User: What surface does this antibody Fv cover on its target, a transcription elongation factor from the TACK group?

Target: MGRRRRKKEYRPPPRKLPKIYSCPNCGAQTVVVTINKKEVTAIVKCGTCGIEWRTTLKPYEEKIDVYNRFVDVFMSGELTT

Starting design: VH: EVQLVESGGGLVQPGGSLRLSCAASGFIFSVFAIHWVRQAPGKGLEWVGWISNSNGKTDYADSVKGRFTISADTSKNTAYLQMNSLRAEDTAVYYCARNFFYLDYWGQGTLVTVSS VL: DIQMTQSPSSLSASVGDRVTITCRASQDIDDSLAWYQQKPGKAPKLLIYSADDLESGVPSRFSGSGSGTDFTLTISSLQPEDFATYYCQQNYGGLKTFGQGTKVEIK

Folding the sequences together gives this model.
Amino acid sequence: MGRRRRKKEYRPPPRKLPKIYSCPNCGAQTVVVTINKKEVTAIVKCGTCGIEWRTTLKPYEEKIDVYNRFVDVFMSGELTT
Amino acid sequence: EVQLVESGGGLVQPGGSLRLSCAASGFIFSVFAIHWVRQAPGKGLEWVGWISNSNGKTDYADSVKGRFTISADTSKNTAYLQMNSLRAEDTAVYYCARNFFYLDYWGQGTLVTVSS
Amino acid sequence: DIQMTQSPSSLSASVGDRVTITCRASQDIDDSLAWYQQKPGKAPKLLIYSADDLESGVPSRFSGSGSGTDFTLTISSLQPEDFATYYCQQNYGGLKTFGQGTKVEIK
């Protein structure tokens, strides 16, 4: 059972607006995904509680795909140090 | 199964202190945040504060800031609510709850009564 | 702080009725809203998250709708076990706020 943004039949993301997501840890809508296509990396960070994840991009990933992986990593306990 | 069990409630005089415990099981404690929510008799729910077990960050409602402290011992799978300078208006059932985006599992609550 | 105002404060209904409870936020909270059910002497139970997503194990007669500032919880056909107090809760900001509750009573 997932509480990450599983998506409904229609809700296209705005292409040019920053995407801000809900945090699995604190609940606040302050998670930002930053993609560096040159380095093939991404950073996911909650602006409220400060949890952070850095990863290598997989092929064809958009911000939402990286975010969903972040939620999975959070649940598994691999995010914490 | 996910379980949360509060303990440590009781009768205390105004100005006194009390520490509540929230013992957790059935999930990876260090992953999920723990929130405290209280309910005065016959009243609604009031958020008290939280702790992020992943990094130790805390925050509090204005009504308790400076008087209450939330902590956790991940080796014991237990969160704590230290309540100082208690007032009559702090009388409530205190719940702890696990946060995964929202408060998905709650304990049964422990009653704190602040009275002379 | 984001204030949450529920309507009505209480209602009386019969088994089989459609029940609608509303919740209004003092600012746009997108879909960052949950609904909880609480029976007397029990802890709250999460029913709906993200405004319209049903928590696992919650009967399909419960549904949520809305976004922005106006949200609705609907019980399509009230059952005896649904007589309880219902709370909305915003999750948009770093601080959580609950509505004042709506008590659903037997008519």

Model: It covers the target's loops around Pro24 to Gln29 and Cys49, a hydrophobic helix face bearing Val71, Phe74 and Met75, and the basic N-terminus around Arg3. Every structure and binding verdict here comes from computation, not experiment. HC and LC mark the antibody's heavy and light chains, each numbered sequentially, and unmarked residues belong to the target.

User: The first round puts asparagine in place of HC Phe101. What happens?

Model: That CDR-H3 ring lies against Arg3, Arg4, Ser22, Cys23, Pro24 and Val71, while its backbone hydrogen-bonds to Pro24's. The variant is expected to be a much weaker binder, with no reliable docking. A small polar amide probably cannot fill the ring's space.

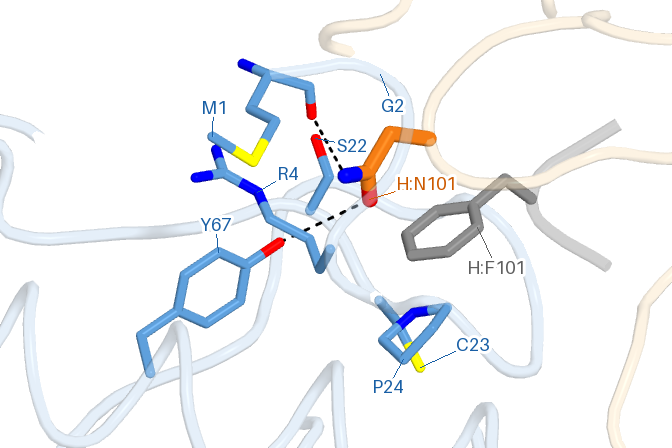
Asparagine in place of HC Phe101 near Ser22, Cys23 and Pro24, with old side chains gray, new ones orange and target residues blue. The close-ups each come from a single predicted structure, whose polar contacts are dashed; the text counts only contacts that most of the models share.

User: What about asparagine in place of HC Ser52, with leucine in place of HC Phe100?

Model: The serine, in CDR-H2, hydrogen-bonds to Asn25; the phenylalanine, in CDR-H3, contacts Arg3, Pro24, Val71, Phe74 and Met75. Far weaker binding is predicted, and the pose is uncertain. Either swap could be responsible.

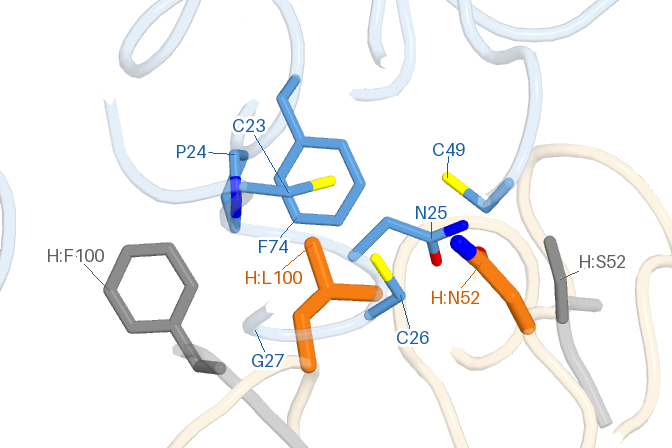
Asparagine and leucine in place of HC Ser52 and Phe100, overlaid on the earlier pose near Pro24, Asn25 and Phe74.

User: And arginine in place of HC Trp50?

Model: This CDR-H2 tryptophan rests on Asn25, Cys26 and Cys49. Expect a much weaker binder, with no dependable placement. A flexible, charged chain is probably a poor substitute for a broad ring over those cysteines.

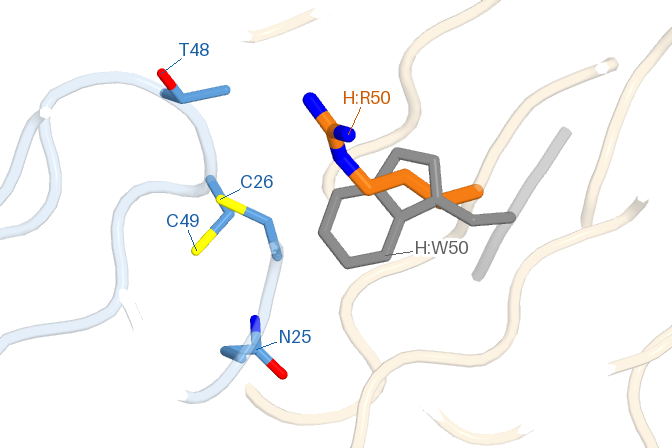
Arginine in place of HC Trp50, beside Asn25, Cys26 and Cys49.

User: How does alanine in place of HC Ser52 fare?

Model: It removes only the hydroxyl that bonds to Asn25. The expected result is a far weaker binder without a settled pose, suggesting that this hydrogen bond helps anchor the loop.

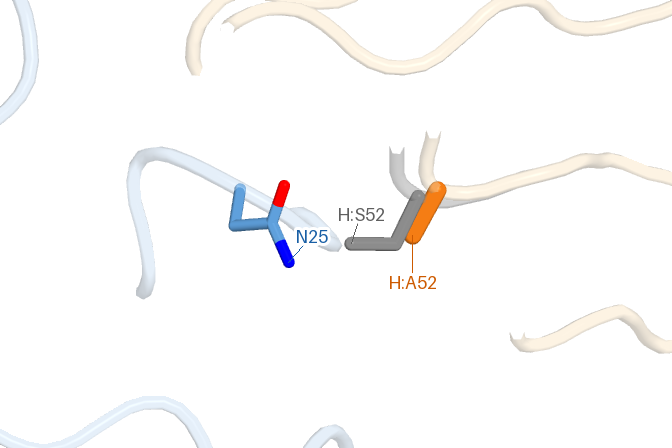
Alanine in place of HC Ser52, beside Asn25.

User: Next, tyrosine in place of HC Val31 and tryptophan in place of LC Tyr49?

Model: The CDR-H1 valine touches Phe74, and the framework tyrosine touches Arg3. Predicted binding falls steeply, and no trustworthy pose emerges. Both swaps add bulk, so crowding is plausible at either site.

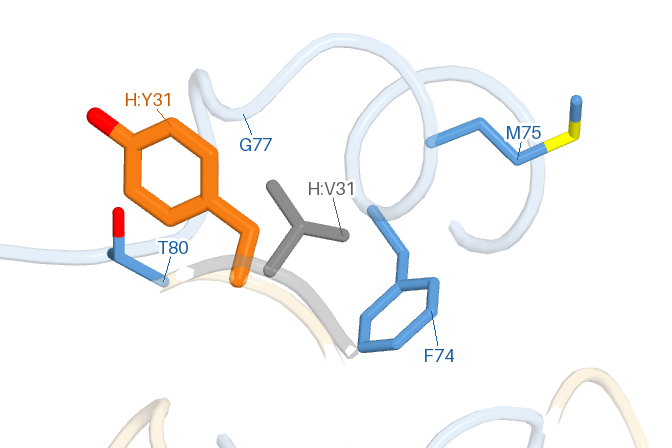
Tyrosine in place of HC Val31, overlaid on the earlier pose near Phe74 and Met75.

User: What about isoleucine in place of LC Tyr49?

Model: This removes the ring lying against Arg3. The design is expected to be a stronger binder and becomes the current lead. The isoleucine makes no lasting target contact here, and LC Asp52 loses its salt bridge to Lys8, so the contacts don't explain the gain.

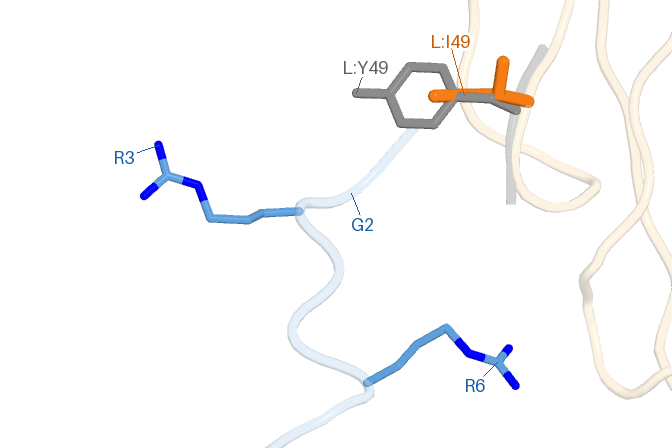
Isoleucine in place of LC Tyr49, near Gly2, Arg3 and Arg6.

User: And glutamate in place of HC Ser52, with arginine in place of LC Lys96?

Model: The serine bonds to Asn25, and the CDR-L3 lysine to the backbone of Cys26. Against the current lead, a much weaker binder is expected, with no convincing pose. Losing the serine could suffice, so the arginine's own effect is unknown.

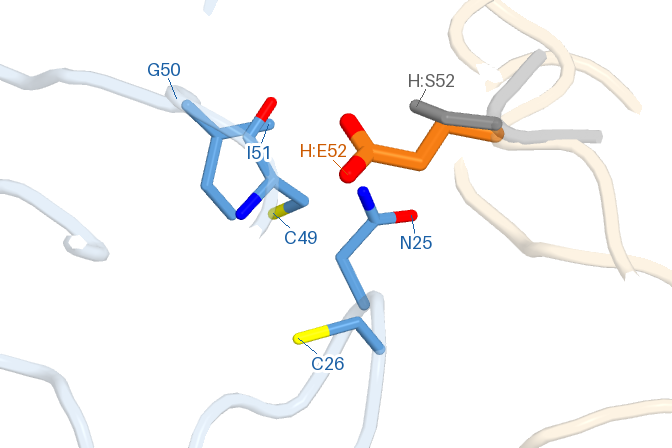
Glutamate in place of HC Ser52, overlaid on the earlier pose near Asn25, Cys26 and Cys49.

User: What does glutamine in place of HC Ser54 do?

Model: This CDR-H2 serine only grazes Asn25, Ile51 and Thr80. The swap gives what is expected to be a stronger binder, and joins LC Ile49 in the current lead. Glutamine settles against Asn25, Ile51 and Phe74, its extra length probably filling space that serine leaves empty.

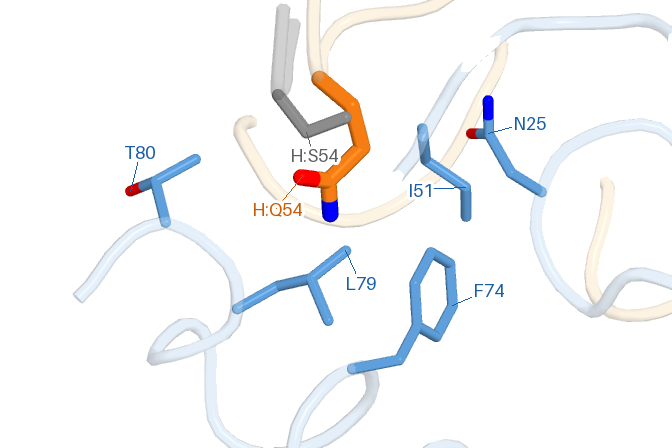
Glutamine in place of HC Ser54, among Asn25, Ile51, Phe74 and Thr80.

User: Now phenylalanine in place of LC Asp30, with aspartate in place of LC Tyr92?

Model: The old residues, in CDR-L1 and CDR-L3, both lean on Gln29. Much weaker binding is predicted. The replacements merely brush Gln29, the pose shifts, LC Ser32 loses its hydrogen bond to Gln29, and HC Trp50 leaves Asn25. The pair seems to unseat the binder, though neither swap can be singled out.

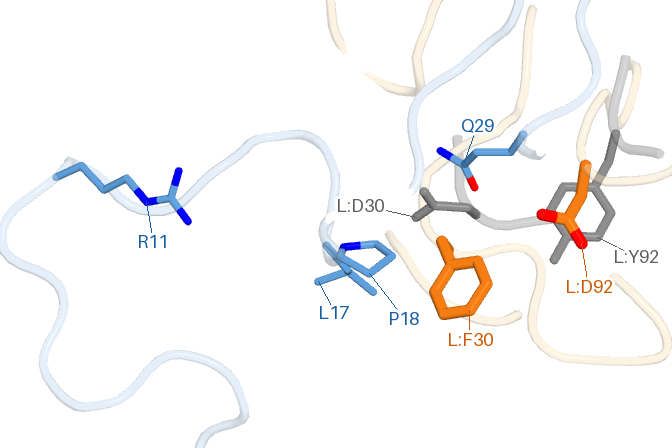
Phenylalanine and aspartate in place of LC Asp30 and Tyr92, near Leu17, Pro18 and Gln29.

User: And valine in place of LC Tyr92 alone?

Model: The tyrosine's partner is again Gln29. This variant is expected to bind about equally well, so the current lead stays. Valine has no persistent target contact and HC Trp50 leaves Asn25, suggesting that both lost contacts are dispensable.

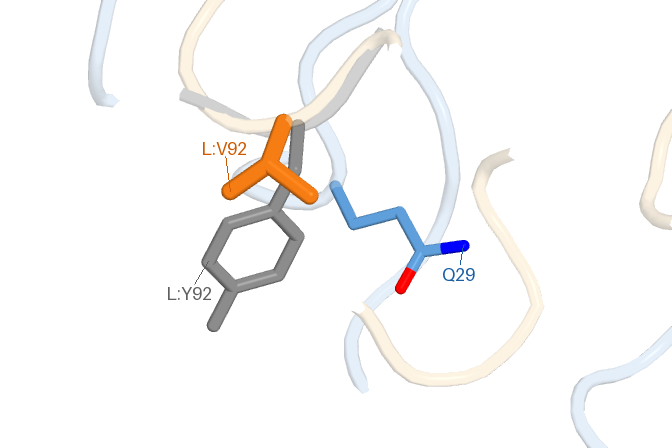
Valine in place of LC Tyr92, near Gln29.

User: What about aspartate in place of HC Phe100?

Model: In the current lead, this ring covers Pro24, Val71, Phe74 and Met75, with a backbone hydrogen bond to Arg3. A far weaker binder is expected, and docking becomes unreliable. Burying a carboxylate against so hydrophobic a patch is probably costly.

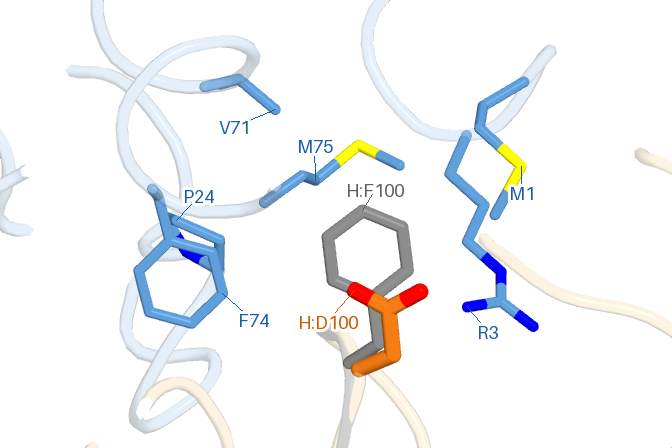
Aspartate in place of HC Phe100, overlaid on the earlier pose near Pro24, Val71, Phe74 and Met75.

User: And glutamate in place of HC Asp104?

Model: This CDR-H3 aspartate sits against Arg3. The variant is expected to be a weaker binder. Glutamate keeps the charge but holds no regular target contact, so its extra length may misplace the carboxylate.

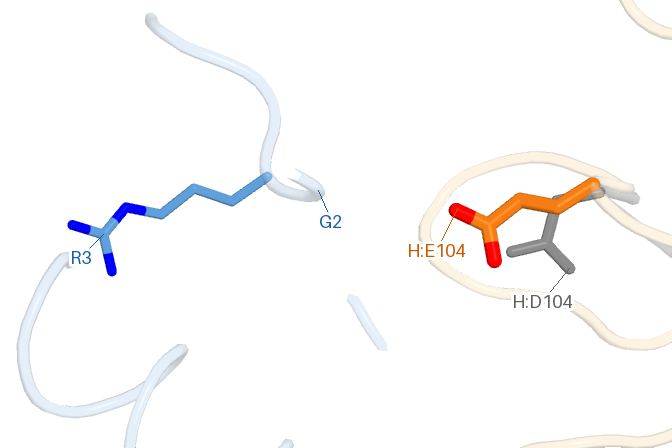
Glutamate in place of HC Asp104, near Gly2 and Arg3.

User: How about arginine in place of HC Ser30, with valine in place of LC Tyr92?

Model: The CDR-H1 serine has no consistent target contact, while the tyrosine touches Gln29. Together the swaps are expected to make a stronger binder, and both enter the current lead. Arginine reaches the target's C-terminal tail, lying on Gly77 and hydrogen-bonding to its backbone and to Thr80. Valine again sits apart from the target, and HC Trp50 leaves Asn25. Since valine alone changes little, the arginine probably supplies the gain.

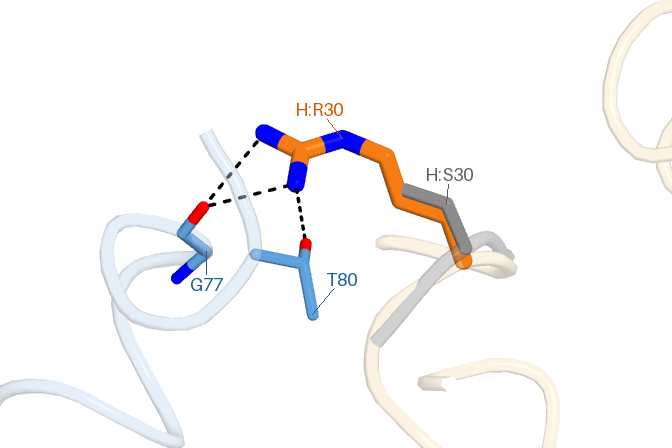
Arginine in place of HC Ser30, near Gly77 and Thr80.

User: What happens with aspartate in place of HC Gln54?

Model: The glutamine now nestles against Asn25, Ile51, Phe74 and Thr80. Predicted binding drops sharply, leaving no credible pose. Aspartate is shorter and brings charge to a partly hydrophobic site; since the short, neutral serine docks there, charge is the likelier problem.

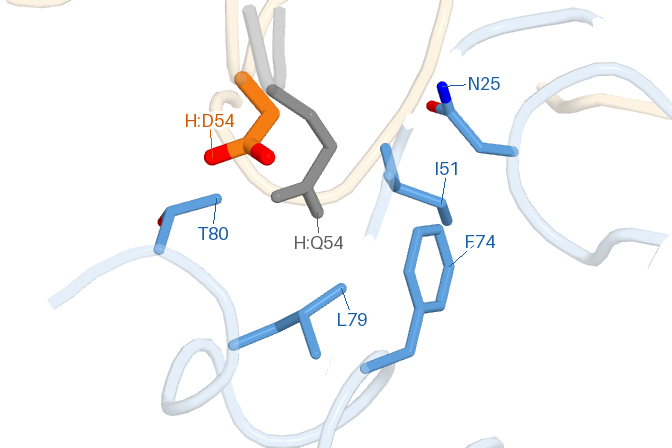
Aspartate in place of HC Gln54, overlaid on the earlier pose near Asn25, Ile51 and Phe74.

User: And methionine in place of HC Phe101?

Model: The ring still spans Arg3, Arg4, Ser22, Cys23, Pro24 and Val71. The outcome is expected to be a much weaker binder. Methionine keeps Arg3, Pro24, Val71 and the backbone hydrogen bond but loses Arg4, Ser22 and Cys23, while HC Lys57 loses its bond to Thr48's backbone. Taken with the asparagine result, this suggests the site needs a broad ring, beyond mere hydrophobicity.

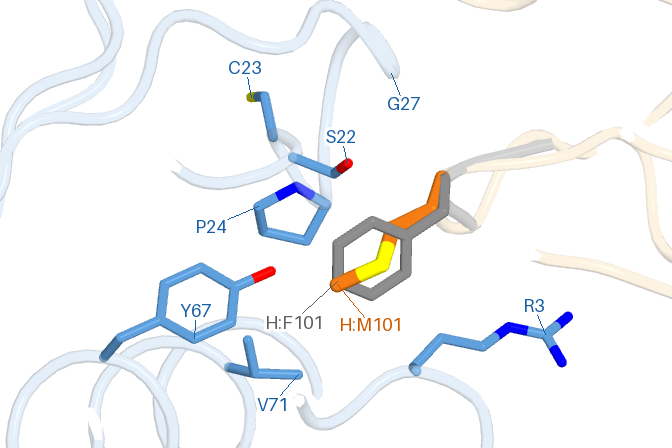
Methionine in place of HC Phe101, among Arg3, Ser22, Cys23, Pro24 and Val71.

User: What about aspartate in place of HC Ser52?

Model: The hydroxyl bonded to Asn25 gives way to a carboxylate. Expect a far weaker binder, without a well-defined pose. Every replacement tried here fares badly, alone or paired, so the spot probably needs both small size and a hydroxyl.

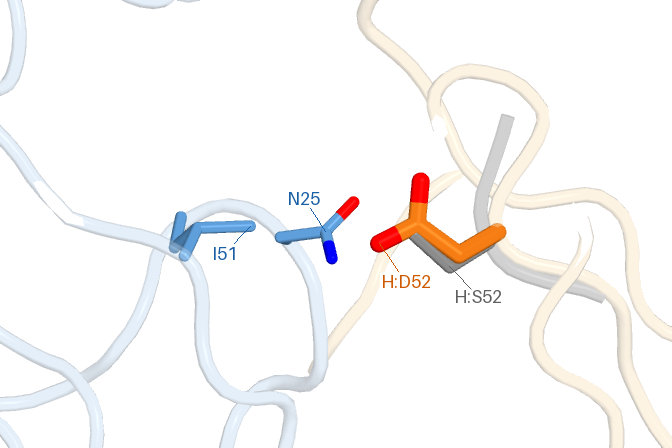
Aspartate in place of HC Ser52, overlaid on the earlier pose near Asn25 and Ile51.

User: Which design comes out best overall?

Model: The one carrying HC Arg30, HC Gln54, LC Ile49 and LC Val92. It is expected to be a much stronger binder than the start, with a confidently modelled interface in which LC Ile49 does touch Arg3.

Final design: VH: EVQLVESGGGLVQPGGSLRLSCAASGFIFRVFAIHWVRQAPGKGLEWVGWISNQNGKTDYADSVKGRFTISADTSKNTAYLQMNSLRAEDTAVYYCARNFFYLDYWGQGTLVTVSS VL: DIQMTQSPSSLSASVGDRVTITCRASQDIDDSLAWYQQKPGKAPKLLIISADDLESGVPSRFSGSGSGTDFTLTISSLQPEDFATYYCQQNVGGLKTFGQGTKVEIK

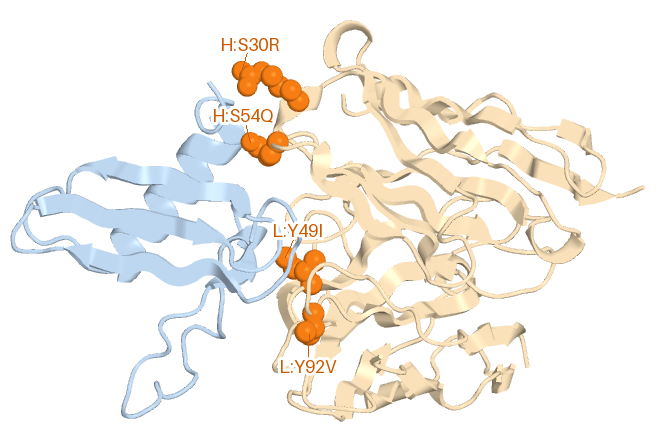
The whole final complex, with the target pale blue, the binder pale orange and side chains that differ from the start as orange spheres.

User: So what does this target want from a binder?

Model: The predictions favor an aromatic core: HC Phe100 on the hydrophobic helix face, HC Phe101 around Pro24, and HC Trp50 over Cys26 and Cys49. Beside it, they favor the small hydroxyl of HC Ser52 for Asn25. Gains come at the rim, from a longer neutral side chain at HC position 54, isoleucine at LC position 49 and, probably, a long hydrogen-bond donor at HC position 30 reaching Gly77 and Thr80. LC position 92 tolerates valine.

The predictions disfavor trading the core rings for charged, polar or flexible side chains, replacing HC Ser52, putting aspartate at HC position 54, and lengthening HC Asp104 beside Arg3.